Researcher: The target is an anti-sigma factor antagonist from Streptosporangiaceae: MSRELSIDVDHHERPGCTVVTVGGDIDRNSSPLLRDTIQELVSVHRTRLVVDVGGITFCDSTGLRALLSGARTTSEAGGWLRLAGVRGHLERLLRMTDLYDRFPMDADVTDSLDHPSEADLRPPERPE

The starting binder is a nanobody: EVQLLESGGGLVQPGGSLRLSCAASGFTFGPLLSSWVRQAPGKGPEWVSAIFDDGGFTDYADSVKGRFTISRDNSKNTLYLQMNSLRAEDTAVYYCAKVVFDGAGIGSYRGQGTLVTVSS

Predicted structure:
Amino acid sequence: MSRELSIDVDHHERPGCTVVTVGGDIDRNSSPLLRDTIQELVSVHRTRLVVDVGGITFCDSTGLRALLSGARTTSEAGGWLRLAGVRGHLERLLRMTDLYDRFPMDADVTDSLDHPSEADLRPPERPE
Amino acid sequence: EVQLLESGGGLVQPGGSLRLSCAASGFTFGPLLSSWVRQAPGKGPEWVSAIFDDGGFTDYADSVKGRFTISRDNSKNTLYLQMNSLRAEDTAVYYCAKVVFDGAGIGSYRGQGTLVTVSS
Repeated sequence: MSRELSIDVDHHERPGCTVVTVGGDIDRNSSPLLRDTIQELVSVHRTRLVVDVGGITFCDSTGLRALLSGARTTSEAGGWLRLAGVRGHLERLLRMTDLYDRFPMDADVTDSLDHPSEADLRPPERPE
Repeated sequence: EVQLLESGGGLVQPGGSLRLSCAASGFTFGPLLSSWVRQAPGKGPEWVSAIFDDGGFTDYADSVKGRFTISRDNSKNTLYLQMNSLRAEDTAVYYCAKVVFDGAGIGSYRGQGTLVTVSS
């Protein structure tokens, strides 16, 4: 049974990043919303993203593709994409697909906002 | 019964090429993600490459990017890994893996592997 995908966007100045909170199911019908949200953020120079996936109840291959595509898009724009709150179904999926280590991860958004790695998470400062 | 059978491994000199194949059979549901994973002696598994069912997205580990190409032939239900410019560090047992989503759960399948040895 599919749950409708919800996306909420919250911009932070300290640290300079955008939190994308995602809840519900990421499937063939809903994954375009996630993809398009990330593409729009990058188009307006919000390229440092924390994607809070703690509310995700289901994710299929189209959801995985949206997350991988988002990581690529942000990286190509000189930013980064981190996952916060990976657990449950999504954690099992990432481990079964051997993609768990493909994404930088934090336990939750609070950790993402309070503990950026200065060496590995210093995003480019080139808003255009 | 779901089966994955890798083939195409062997001994090759550095700089050489090999093409690995993975023949799949017995799937009741189409695989949504297909991948190659390798395991070098004494090391844990390392993800190499993945391709989604529609062929519209591929991804590679940094260590193989530009040298390896993943592809699939849906008419033969076969996954391929073209490996060029092989290096000694590419020596490993290579496994194909498939993940199937059926709406109620996730199935993950891995073959028995094929050995690639890159050595002078």

Where do they meet?

Modeller: Mostly along the target's helices and adjoining loops. Numbering each chain sequentially, rather than by an antibody scheme, the binder's CDR2 covers target residues between Ser61 and Arg72, while CDR3 lies against Asp60, Ser61, Leu93, Met96 and Thr97. CDR1 also touches target Thr97, and the framework meets target Asp98, Leu99 and Arg102. These structures are predicted, and every verdict on binding is computed from them rather than measured.

Researcher: Call the best design so far the parent. Tell me plainly whether V99M helps or harms its binding.

Modeller: It harms predicted binding, so the parent stays. The binder's Val99, in CDR3, rests against target Thr97, whereas the methionine mutant cannot be placed confidently. The longer side chain may not fit the space.

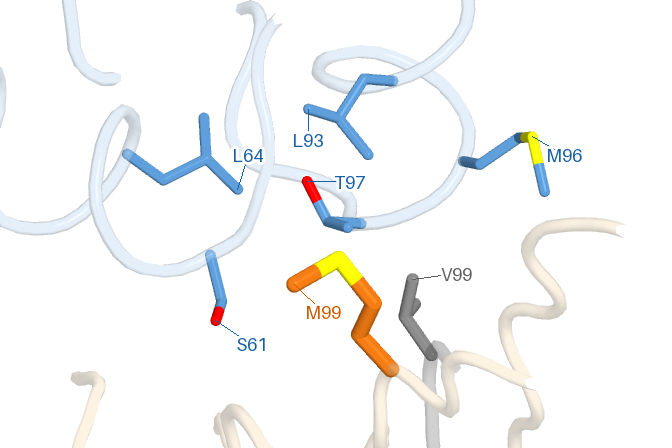
V99M is shown with the old side chain gray, the new one orange, and target residues including Leu93, Met96 and Thr97 blue. Here and below, any dashes link polar atoms that lie close in one sampled model; the discussion ignores those that don't recur across predictions.

Researcher: Good or bad for binding: F101H?

Modeller: Bad, by prediction, and the edit is dropped. Phe101 of CDR3 lies against target Asp60, Ser61 and Leu93; with histidine, the pose becomes uncertain. A smaller, more polar ring probably covers that patch less well.

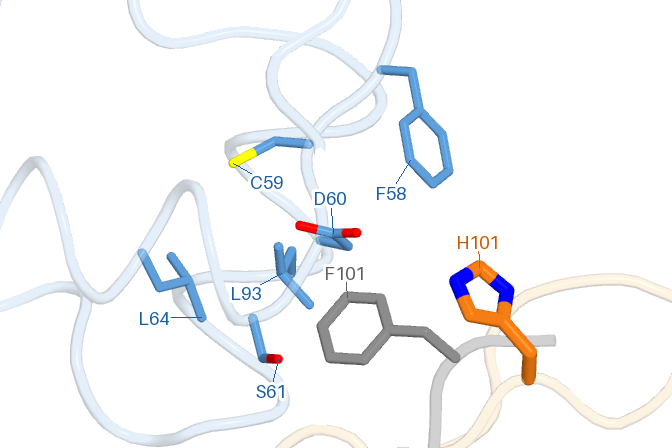
F101H is shown with nearby target residues, including Asp60, Ser61 and Leu93.

Researcher: Does T58Q make the binder stick better to the target?

Modeller: Yes, it improves predicted binding, and this mutant becomes the parent. Threonine and glutamine at this CDR2 position both hydrogen-bond to target Arg72 through the backbone, so the contacts do not explain the gain.

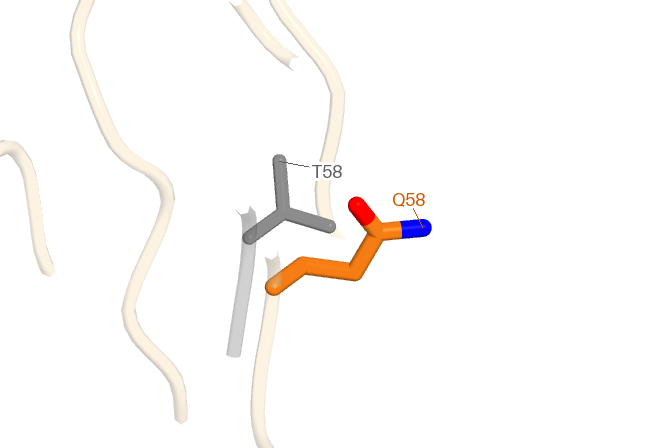
T58Q is shown with no target residue close enough to draw.

Researcher: Does F57N leave binding intact?

Modeller: No, it is predicted to impair binding severely. The binder's Phe57, in CDR2, spreads across target Arg65, Leu68, Ser69 and Arg72, and the mutant has no reliable pose. A broad ring can cover leucine and the hydrocarbon stems of arginines, which small, polar asparagine probably cannot. Phenylalanine stays.

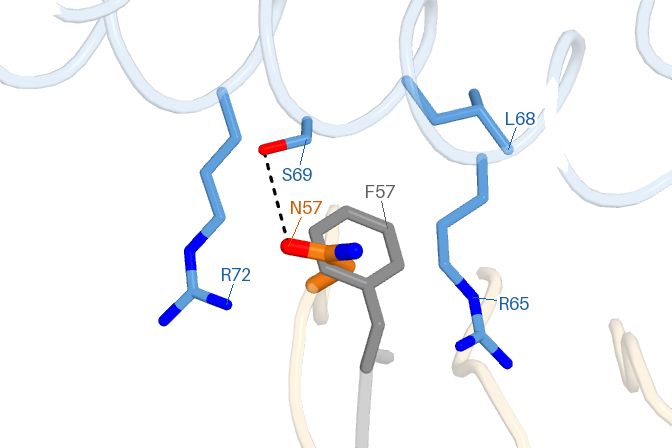
F57N is shown beside target Arg65, Leu68, Ser69 and Arg72.

Researcher: Does I106R help or harm?

Modeller: It harms modelled binding and is set aside. In this parent, Ile106 of CDR3 leans on target Met96; with arginine, the binder's placement is unsure. A charged group is likely a poor partner for that nonpolar side chain.

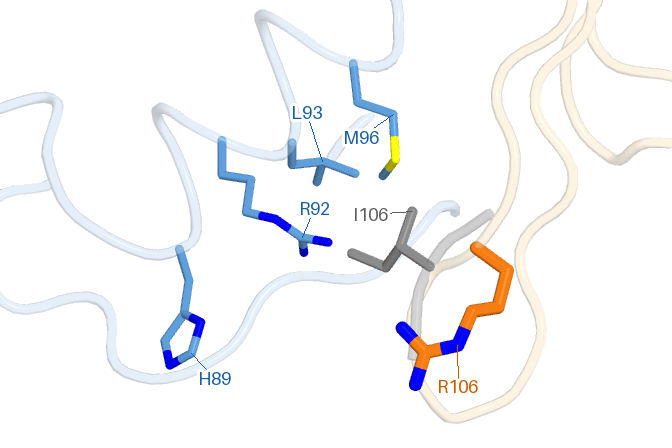
I106R is shown beside target His89, Arg92, Leu93 and Met96.

Researcher: Is F101N good or bad for binding?

Modeller: Very bad in the predictions, so the parent stands. The binder gives up the ring that meets target Asp60, Ser61 and Leu93, and no trustworthy pose emerges. Asparagine's larger penalty suggests that histidine preserves some of the benefit of a flat ring.

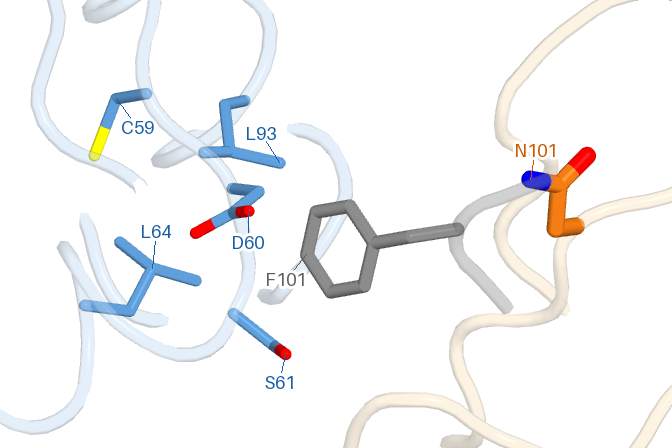
F101N is shown among target residues including Asp60, Ser61, Leu64 and Leu93.

Researcher: Does the binder hold on better with V99T?

Modeller: No, predicted binding stays roughly where it is, and valine is retained. Threonine touches target Thr97 just as valine does. Both are short and branched, unlike methionine, so shape seems to matter more here than a wholly nonpolar surface.

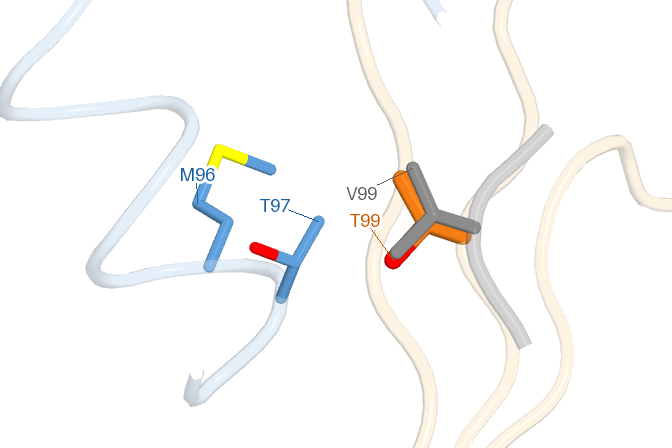
V99T is shown next to target Met96 and Thr97.

Researcher: Does binding survive D54Y intact?

Modeller: No, computed binding falls sharply, and the edit is discarded. Asp54 in CDR2 forms a salt bridge with target Arg65, while the mutant's pose is unresolved. Tyrosine removes the negative charge and adds bulk, and either could be responsible.

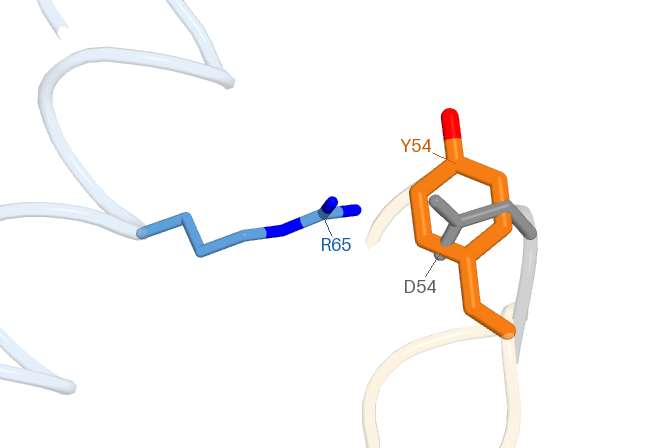
D54Y is shown with target Arg65.

Researcher: Tell me whether F101I helps or harms.

Modeller: It harms predicted binding greatly, so the binder keeps Phe101. The parent's packing against target Asp60, Ser61 and Leu93 gives way to an uncertain pose. Since isoleucine is hydrophobic too, that property alone appears insufficient: the patch seems to suit the reach and flat face of phenylalanine.

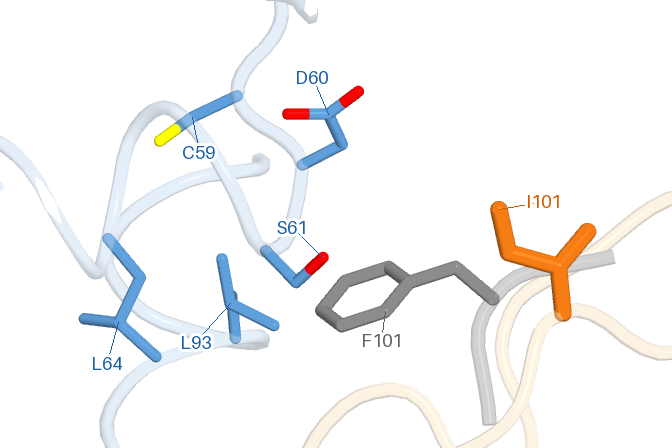
F101I is shown near target residues including Asp60, Ser61, Leu64 and Leu93.

Researcher: Good or bad: A104R?

Modeller: Good for predicted binding, and this mutant is the new parent. Ala104 in CDR3 has no consistent contact, but arginine reaches target Asp25 to form a salt bridge and lies against target Phe58. Its length and charge plausibly extend the interface. A backbone hydrogen bond from binder Gly56 to target Arg65, absent in the previous parent, also appears.

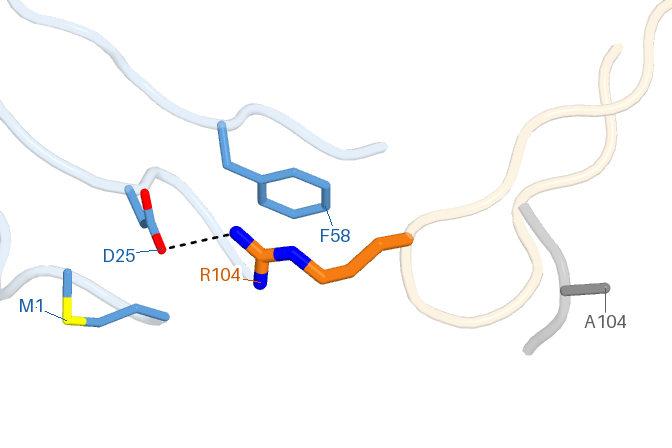
A104R is shown with target Met1, Asp25 and Phe58, the old binder laid onto the new pose.

Researcher: Does V99P make the binder stick better?

Modeller: No, it makes modelled binding far worse and is not kept. Valine sits against target Thr97, but the proline mutant cannot be positioned with confidence. Although compact, proline restricts the backbone and removes its amide hydrogen, which may distort the base of CDR3.

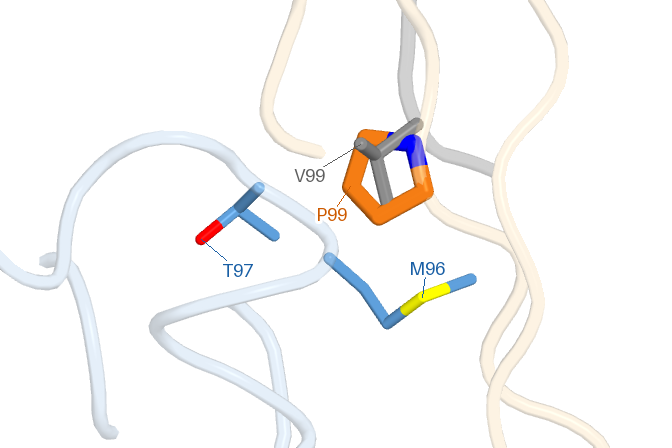
V99P is shown beside target Met96 and Thr97.

Researcher: Does G103F leave binding intact?

Modeller: No, it impairs predicted binding, so glycine stays. Gly103 in CDR3 only grazes target Phe58, and the new ring finds no lasting partner. The contacts say little about the loss; perhaps the loop needs glycine's flexibility.

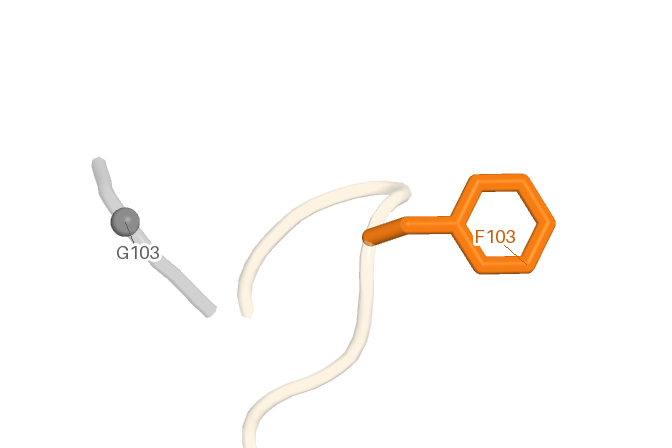
G103F is shown with the old binder laid onto the new pose and no target residue near enough to draw.

Researcher: Plainly, does F52Q help or harm?

Modeller: It does great harm to computed binding and is rejected. In the parent, Phe52 of CDR2 nestles against target Ser61, Arg65 and Leu68. The mutant yields no dependable pose, probably because a flexible, polar amide cannot replace the ring's packing along this helix.

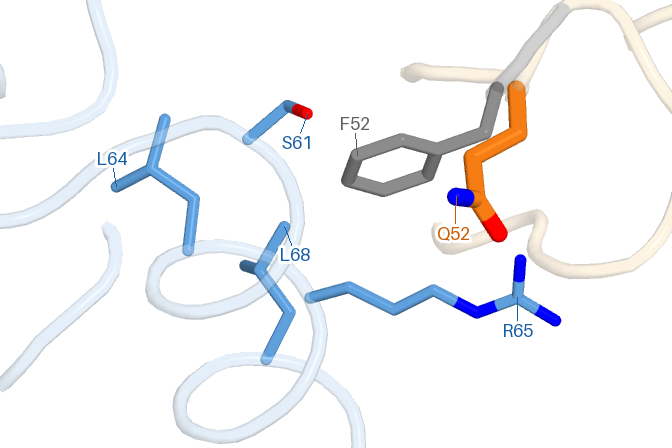
F52Q is shown with target Ser61, Leu64, Arg65 and Leu68, the mutant laid onto the parent's pose.

Researcher: Is L32Y good or bad for binding?

Modeller: Very good: the predicted gain is large, and this mutant becomes the parent. Neither leucine nor tyrosine at this CDR1 position touches the target consistently, so direct contacts offer no explanation. Tyrosine might support the binder's own loops, but that is conjecture.

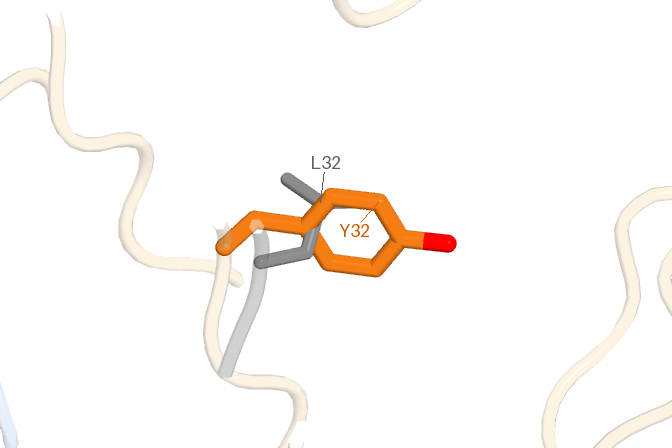
L32Y is shown with no target residue within drawing distance.

Researcher: Does going back with R104A improve the binder's grip?

Modeller: No, it makes predicted binding worse, so arginine is carried forward. Alanine loses the salt bridge to target Asp25 and the packing against target Phe58, and binder Ile106 loses touch with target Leu93. The arginine thus appears to matter even with the binder's Tyr32 in place.

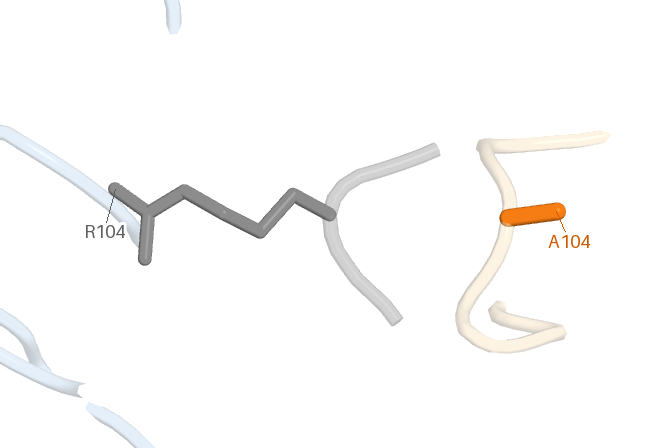
R104A is shown with the old binder laid onto the new pose and no target residue close enough to draw.

Researcher: Does I106M leave binding intact?

Modeller: Yes, predicted binding is essentially untouched, and the parent stays. Isoleucine contacts target Leu93 and Met96; methionine keeps these and also reaches target His89, without clear benefit. Alongside the arginine mutant, this suggests that the position prefers a nonpolar side chain but allows some freedom in shape.

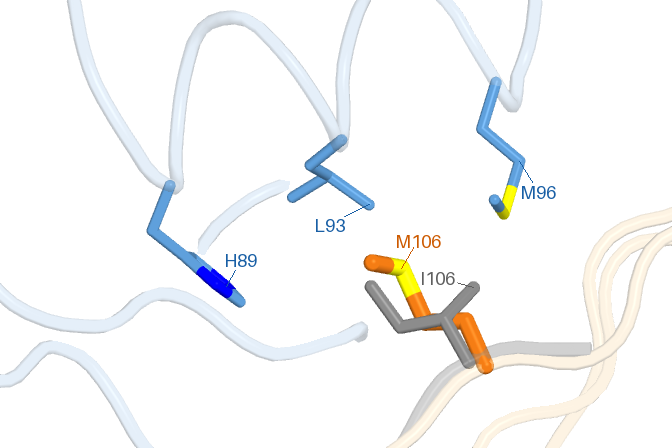
I106M is shown beside target His89, Leu93 and Met96.

Researcher: Which design comes out best overall?

Modeller: The one carrying L32Y, T58Q and A104R, which is predicted to bind far better than the start and has a confidently modelled interface: EVQLLESGGGLVQPGGSLRLSCAASGFTFGPYLSSWVRQAPGKGPEWVSAIFDDGGFQDYADSVKGRFTISRDNSKNTLYLQMNSLRAEDTAVYYCAKVVFDGRGIGSYRGQGTLVTVSS

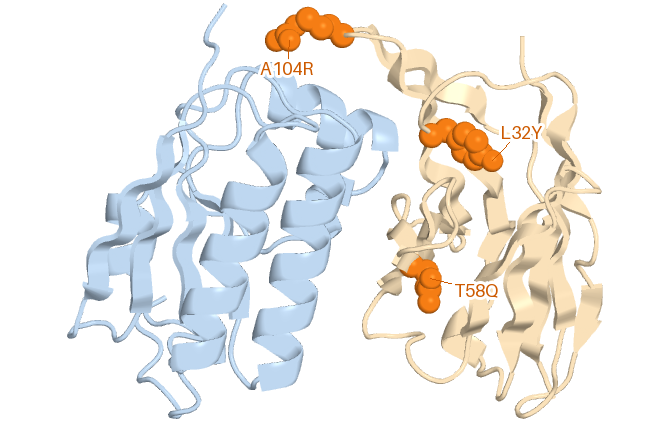
The whole final complex is shown with the target pale blue, the binder pale orange, and the side chains changed by L32Y, T58Q and A104R as orange spheres.

Researcher: What does this target want from a binder?

Modeller: The predictions favor aromatic packing flanked by matched charges. Binder Phe52 and Phe57 cover the target helix around Arg65 and Leu68, and binder Phe101 covers target Asp60, Ser61 and Leu93. Aspartate is favored at binder position 54, facing target Arg65, and arginine at 104, facing target Asp25. Binder Asp59 and Arg110 also pair with target Arg102 and Asp98, respectively, though no edit tests them, or the packing by binder Leu33, Val37 and Trp47.

Elsewhere in the binder, the predictions favor a short, branched side chain at 99, a nonpolar one at 106, and glycine over phenylalanine at 103. They also favor Tyr32 and Gln58, for reasons the contacts do not reveal. They argue against trading the interface phenylalanines for polar or aliphatic residues, removing the charge at 54 or 104, putting arginine at 106, or placing methionine or proline at 99.